A lysine sits just after two phenylalanines in a loop of our target, a bacterial tRNA synthetase RNA-binding protein. Its side chain offers both a hydrocarbon stem and a positive tip, and the surface around it is rich in arginine. The binder is a 90-residue minibinder.

Target sequence: MENNTETVRLDKWLWAARFFKTRSLATQAVNGGKVHANGNRCKAAHNVVVGDRLVIGIGPAEFHITVLALSRFRRPASEARLLYVETEESMKAREQQRELKRLSNAGFSGPAKKPGKRDRRKILSFTRKDEEE

Starting binder: MSYAEQFLSIETWDEFQAFRFDVTDEIAARIRRRRGLPPSDDDDDDEADRAIRNRIAAEFDRRLLGWYFNPGAFDEQELARFIERYLRRQ

Every structure and every effect on binding described here comes from computation, not experiment. Each step makes one or more swaps in the parent, the best binder so far. The first parent is the starting design, which has no reliably modelled position on the target.

We begin with Y68H, in the binder's third helix, which underperforms in silico. Histidine is smaller and more polar than tyrosine, but neither version docks with any confidence, so there are no contacts to explain the difference. Y68 stays.

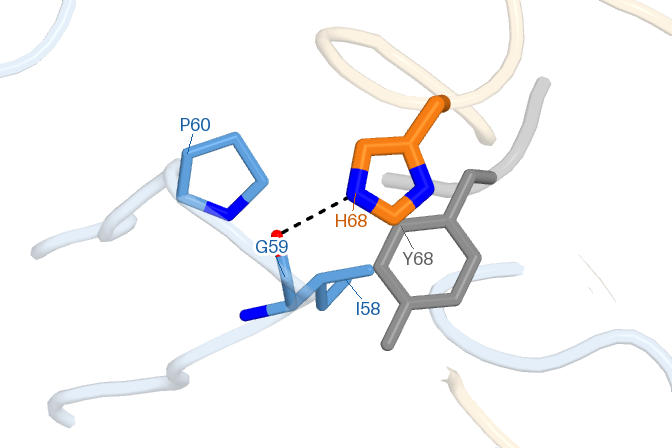
Y68H near target I58, G59 and P60, with the old side chain in gray, the new one in orange and target residues in blue. These views use one predicted model apiece and draw its polar contacts as dashes; the text counts only contacts that most of the models share.

D49N, in the same helix, is computed to be favorable and becomes the parent. Replacing the carboxylate with an amide removes a negative charge while keeping the size. The binder now has a credible pose, yet N49 makes no consistent contact with the target, so any benefit is presumably indirect.

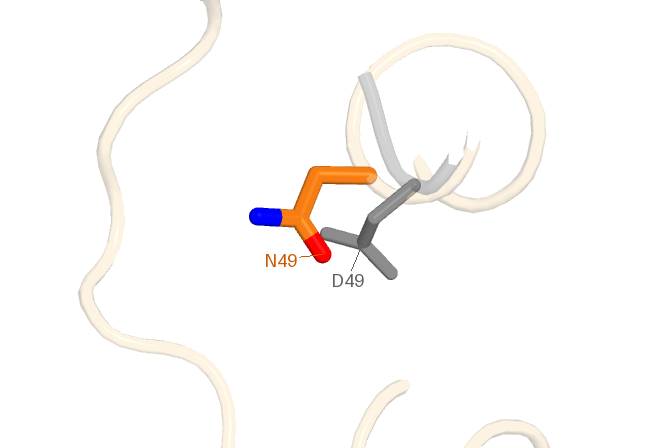
D49N, with no target residue close enough to be drawn.

With F21W+F69V, predicted binding is much weaker. In the parent, F21 of the second helix lies against target R18, and F69 of the third rests on target P60, A61 and R94. One ring grows, the other gives way to a short branched side chain, and the complex can no longer be placed reliably. Either change could be responsible, and both are dropped.

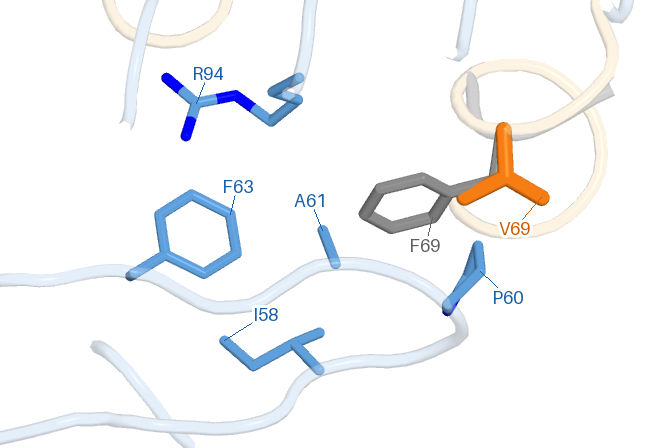
F69V, laid onto the parent's pose, with target I58, P60, A61, F63 and R94.

D14E+A18D+R50E is predicted to strengthen binding, and all three swaps are carried forward. In the second helix, positions 14 and 18 previously had no stable partner. Now E14 lies against target R81, and D18 grazes target A77 and R81. In the third helix, R50 simply rested on target S24, whereas E50 hydrogen-bonds to that serine's side chain and backbone and leans on target T22.

As the pose shifts, binder N54 also hydrogen-bonds to target S24, while binder P71 leaves target R102. Added negative charge plausibly suits this basic surface, but the credit belongs to the three swaps as a group.

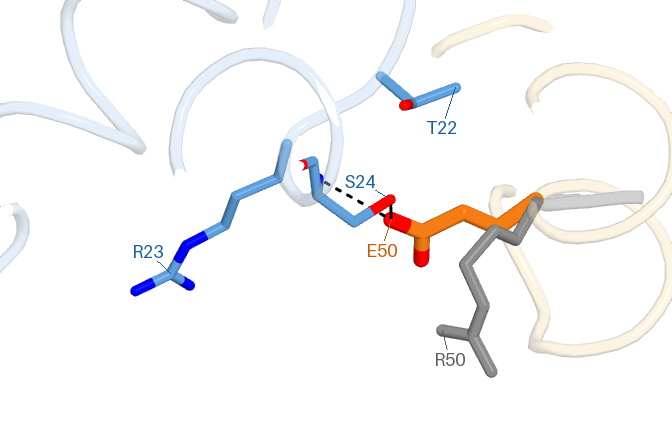
R50E beside target T22, R23 and S24.

F21Q+R53L is predicted to destabilize the complex severely. Binder F21 had been nestled against target R18, F20 and K21. Glutamine hydrogen-bonds to target R18, K21 and R74 and still leans on the lysine, but gives up F20. In the third helix, L53 lies against target K21 and T22, removing the positive charge that R53 held near the lysine.

The binder shifts, gaining contacts with target R98, while its T24 leaves target K21 and its D42 loses a salt bridge to target R74. The new hydrogen bonds may be poor payment for the aromatic ring, though the two swaps cannot be separated. The parent stands.

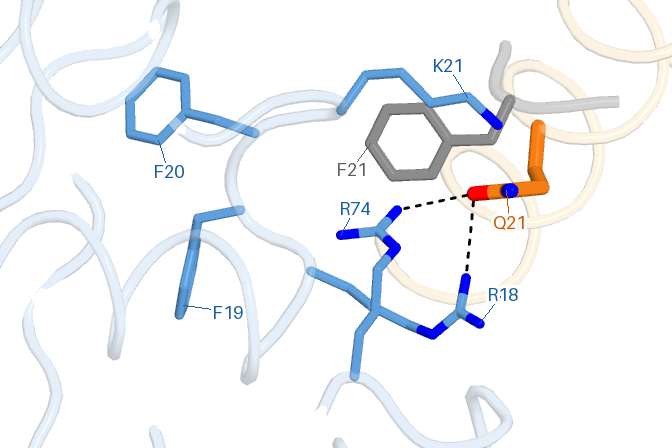
F21Q among target R18, F19, F20, K21 and R74.

On its own, F69W is computed to be unfavorable and is discarded. Tryptophan keeps the phenylalanine's contacts with target P60, A61 and Q97, but trades R94 for R98. Since the side chain remains aromatic, the likely issue is size or shape: the larger ring system may sit less comfortably on this patch.

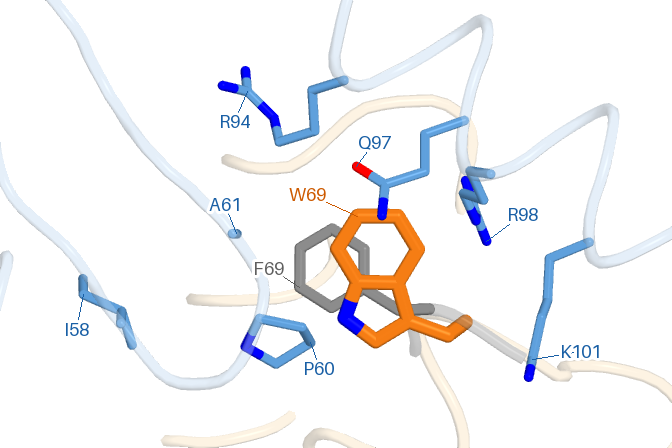
F69W with target I58, P60, A61, R94, Q97, R98 and K101.

D42R+F69D underperforms by a wide margin in silico, so neither swap is kept. The parent's D42, in a loop, forms salt bridges with target R18, K21 and R74, and arginine would bring a positive charge into that cluster. Aspartate at 69 replaces a ring with a charge beside nonpolar target P60 and A61. Either could be costly, and together they leave no trustworthy pose.

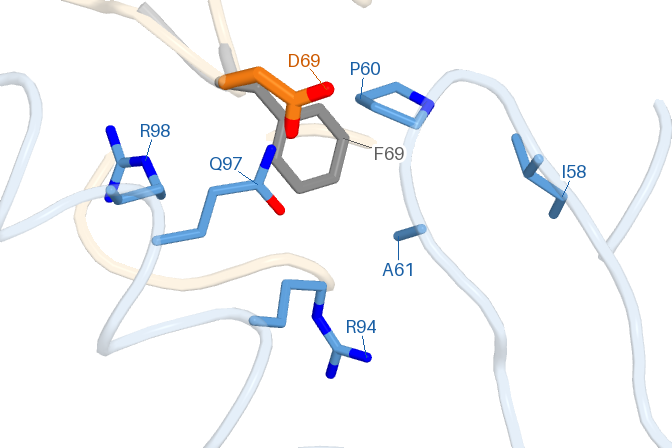
F69D, laid onto the parent's pose, with target I58, P60, A61, R94, Q97 and R98.

I10V+D25E is predicted to weaken binding sharply, although both swaps look conservative. Binder I10, in a loop, only brushes target R98, while D25 in the second helix makes a salt bridge with target K21. Valine is one carbon shorter and glutamate one carbon longer. The variant has no dependable pose to show which difference matters, and the parent is retained.

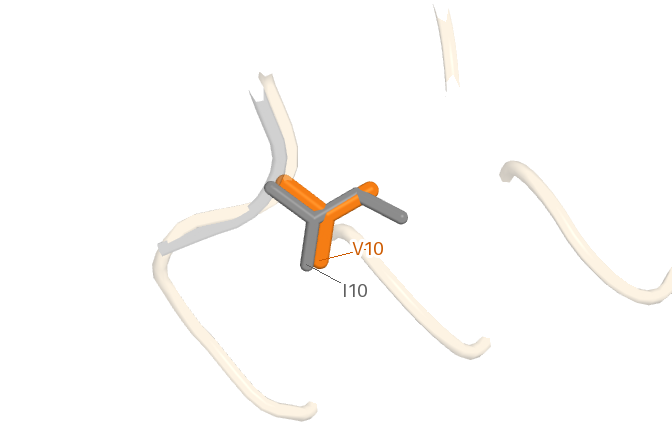
I10V, laid onto the parent's pose, with no target residue near enough to be drawn.

For E11F, in the same binder loop, predicted binding is weaker. The backbone of E11 accepts a hydrogen bond from target R98, which F11 merely skims. The pose moves, and binder T24 comes away from target K21. A swap can evidently disturb a backbone contact, perhaps here by repositioning the loop or removing a helpful negative charge. E11 stays.

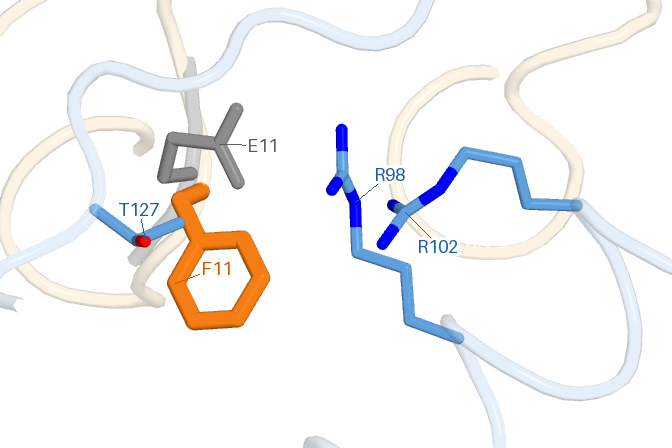
E11F with target R98, R102 and T127, the old binder laid onto the new pose.

A57Y, in the third helix, is computed to be strongly unfavorable. Alanine makes only glancing contact with target L25, whereas tyrosine presses on both L25 and K21. Again the binder shifts and its T24 loses contact with target K21. The added bulk probably crowds the lysine's surroundings, so more contact need not mean a better fit. Alanine is retained.

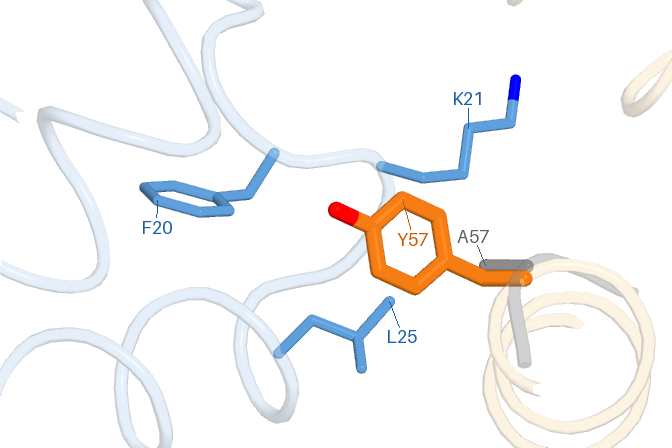
A57Y with target F20, K21 and L25, the old binder laid onto the new pose.

I10V, now by itself, underperforms in silico and is set aside. The light touch on target R98 disappears and the pose shifts. So faint a contact hardly explains the result, and the isoleucine may also support the binder's own fold. The penalty is smaller than for I10V+D25E, suggesting that lengthening D25 added a cost in that pair.

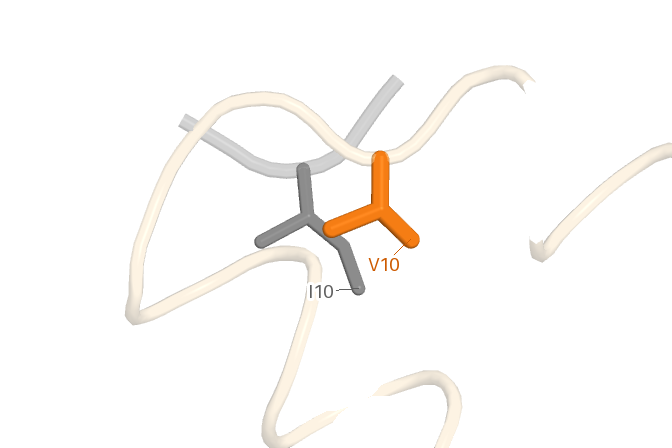
I10V, the old binder laid onto the new pose, with no target residue in range.

P71K, in the loop after the third helix, is predicted to destabilize the complex. Proline lightly touches target R98 and R102. Lysine lies against R102 and makes backbone hydrogen bonds with R102 and N105, but brings its positive charge close to R98.

In the shifted pose, binder D18 gains a salt bridge to target R18. However, binder W13 leaves target R94, D42 no longer rests on target R74, and E50 loses a hydrogen bond to target S24. Charge repulsion and the loss of proline's rigidity are both plausible causes. P71 stays.

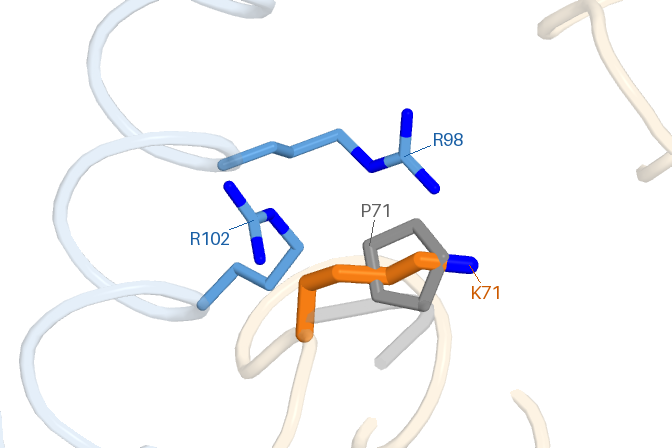
P71K with target R98 and R102, the old binder laid onto the new pose.

R53E outperforms in silico and becomes the new parent. The arginine lay against target K21, positive charge beside positive charge. Glutamate keeps that contact, adds target T22 and forms a salt bridge with the lysine. As the pose adjusts, binder T24 hydrogen-bonds to K21 through both backbone and side chain, and P71 settles onto target R98.

These gains appear to outweigh the loss of binder D42's salt bridge to target R74 and of Q17's hydrogen bond to the backbone of target R18. Turning repulsion into attraction is the likely explanation. R53L also removed the repulsion, but it offered no salt bridge and came paired with F21Q.

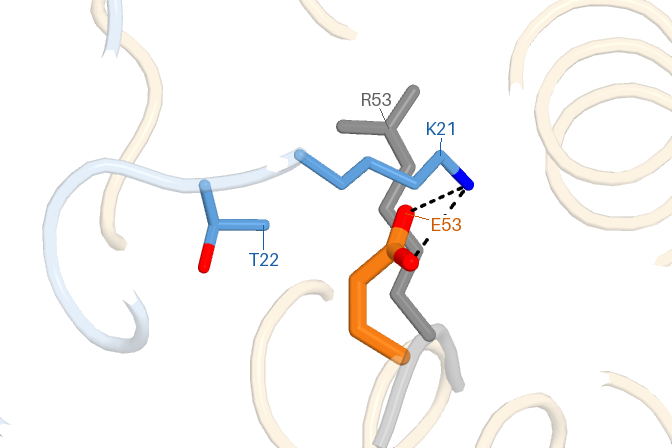
R53E with target K21 and T22, the old binder laid onto the new pose.

Q6R+E50Q is predicted to stabilize the complex, and both swaps pass into the parent. Position 6, in the first helix, has no lasting target contact as either residue. At 50, glutamate's hydrogen bond to target S24 gives way to simple packing by glutamine. The contacts do not account for the gain, though they suggest that position 50 can do without a negative charge.

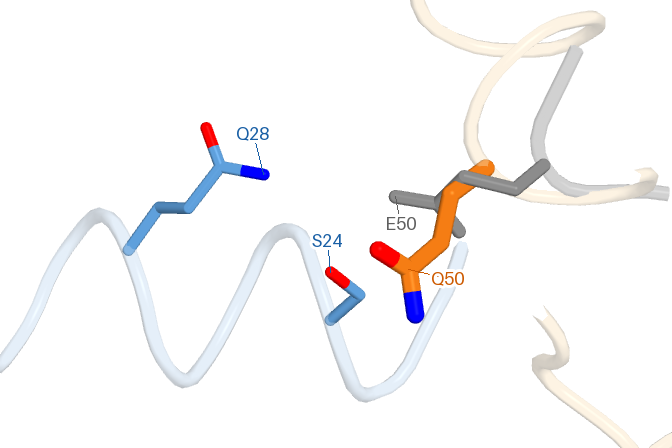
E50Q beside target S24 and Q28.

N70H leaves predicted binding essentially unchanged. The asparagine, in a binder loop, grazes target K101 and N105. In a shifted pose, histidine lies against R128 near the target's C-terminus instead. This looks like an even exchange of peripheral contacts, and the parent keeps N70.

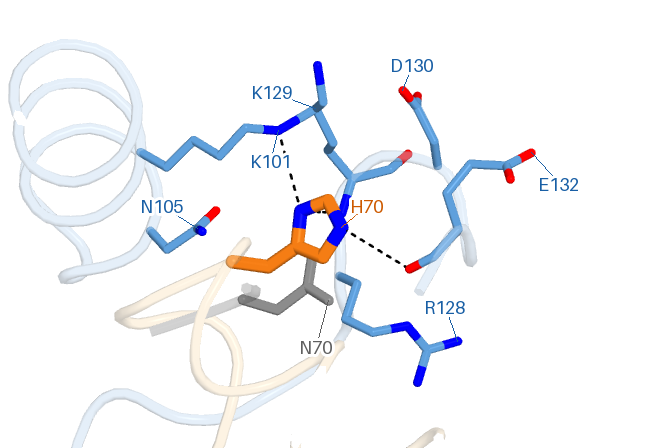
N70H with target K101, N105, R128, K129, D130 and E132.

D18E+F21L+D45E is predicted to weaken binding greatly and is not adopted. Binder D18 has a salt bridge with target R81, which the longer E18 only brushes. L21 still touches target R18 and K21 but misses F20. In a binder loop, D45 rests on target S24 and hydrogen-bonds to its backbone, whereas E45 finds no regular partner.

Binder Q17 regains its hydrogen bond to the backbone of target R18, apparently to little effect. Each swap loses something, so none can be singled out, but keeping a charge clearly does not guarantee keeping a contact.

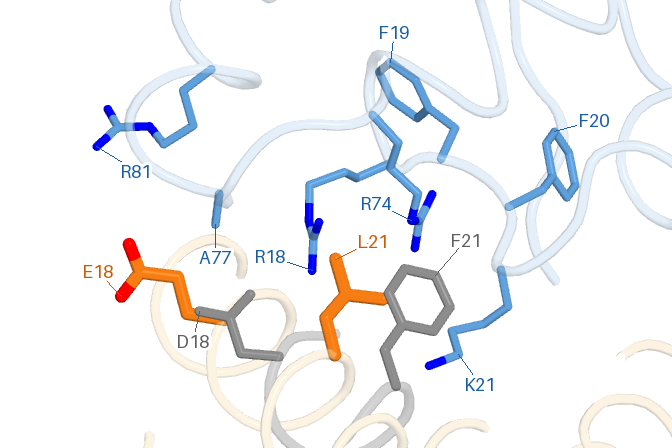
F21L and D18E with target R18, F19, F20, K21, R74, A77 and R81.

W13Q, in the second helix, is computed to be highly unfavorable. The tryptophan lies on I58 and F63, hydrophobic residues in the target's strands. With the smaller, polar glutamine, the binder has no reliable pose at all. Because this swap comes alone, it is good evidence that the ring serves as an anchor, and W13 stays.

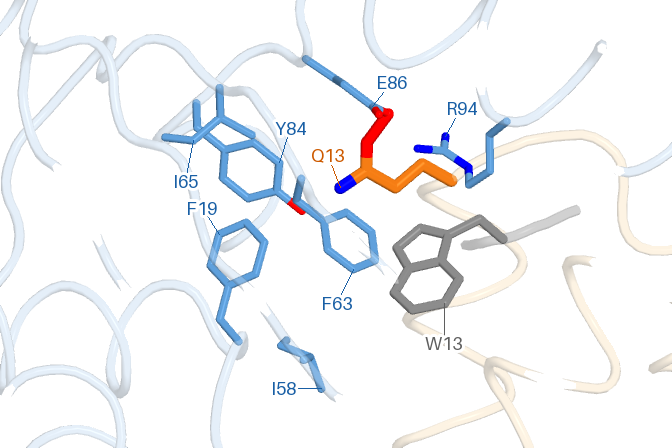
W13Q with target F19, I58, F63, I65, Y84, E86 and R94.

The best design overall is the parent produced by Q6R+E50Q. Relative to the start it carries Q6R+D14E+A18D+D49N+R50Q+R53E. Its predicted binding is far stronger, and its interface is modelled with confidence.

Final binder: MSYAERFLSIETWEEFQDFRFDVTDEIAARIRRRRGLPPSDDDDDDEANQAIENRIAAEFDRRLLGWYFNPGAFDEQELARFIERYLRRQ

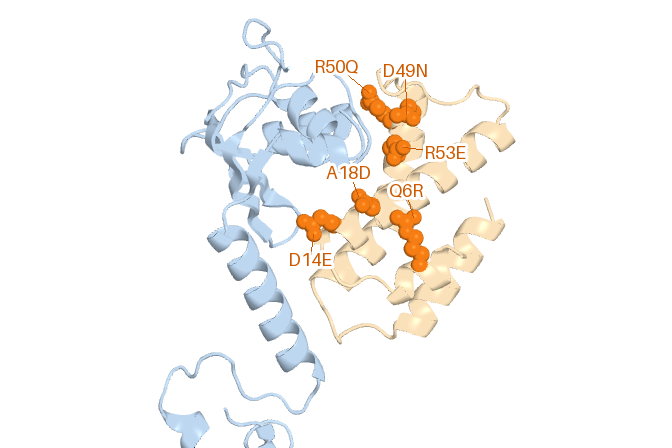
The final complex, with the target in pale blue, the binder in pale orange and side chains that differ from the start as orange spheres.

What does this target want from a binder? The predictions favor aromatic side chains on its nonpolar patches: tryptophan at 13 on target I58 and F63, phenylalanine at 69 on target I58, P60 and A61, and phenylalanine at 21 against target R18, F20 and K21. The evidence for F21 is less direct, since it was only ever swapped alongside other residues.

They also favor well-placed acids and polar groups. Target K21 takes salt bridges from binder D25 and E53 and hydrogen bonds from T24. Target R81 meets binder E14 and D18, and target S24 meets D45 and Q50. At the edges, binder D42 rests on target W15, Y68 engages target R98, and P71 lies along target R98, K101 and R102. Asparagine is preferred to aspartate at 49, despite making no steady contact.

The predictions argue against positive charge facing target K21 or R98, extra bulk at binder positions 57 and 69, a small polar residue at 13, and shortening I10 or making E11 aromatic. Lengthening the aspartates at 18, 25 and 45 also looks risky, though that was tested only in combinations. The favored binder keeps its aromatic anchors and meets the target's basic residues with acids of the right reach.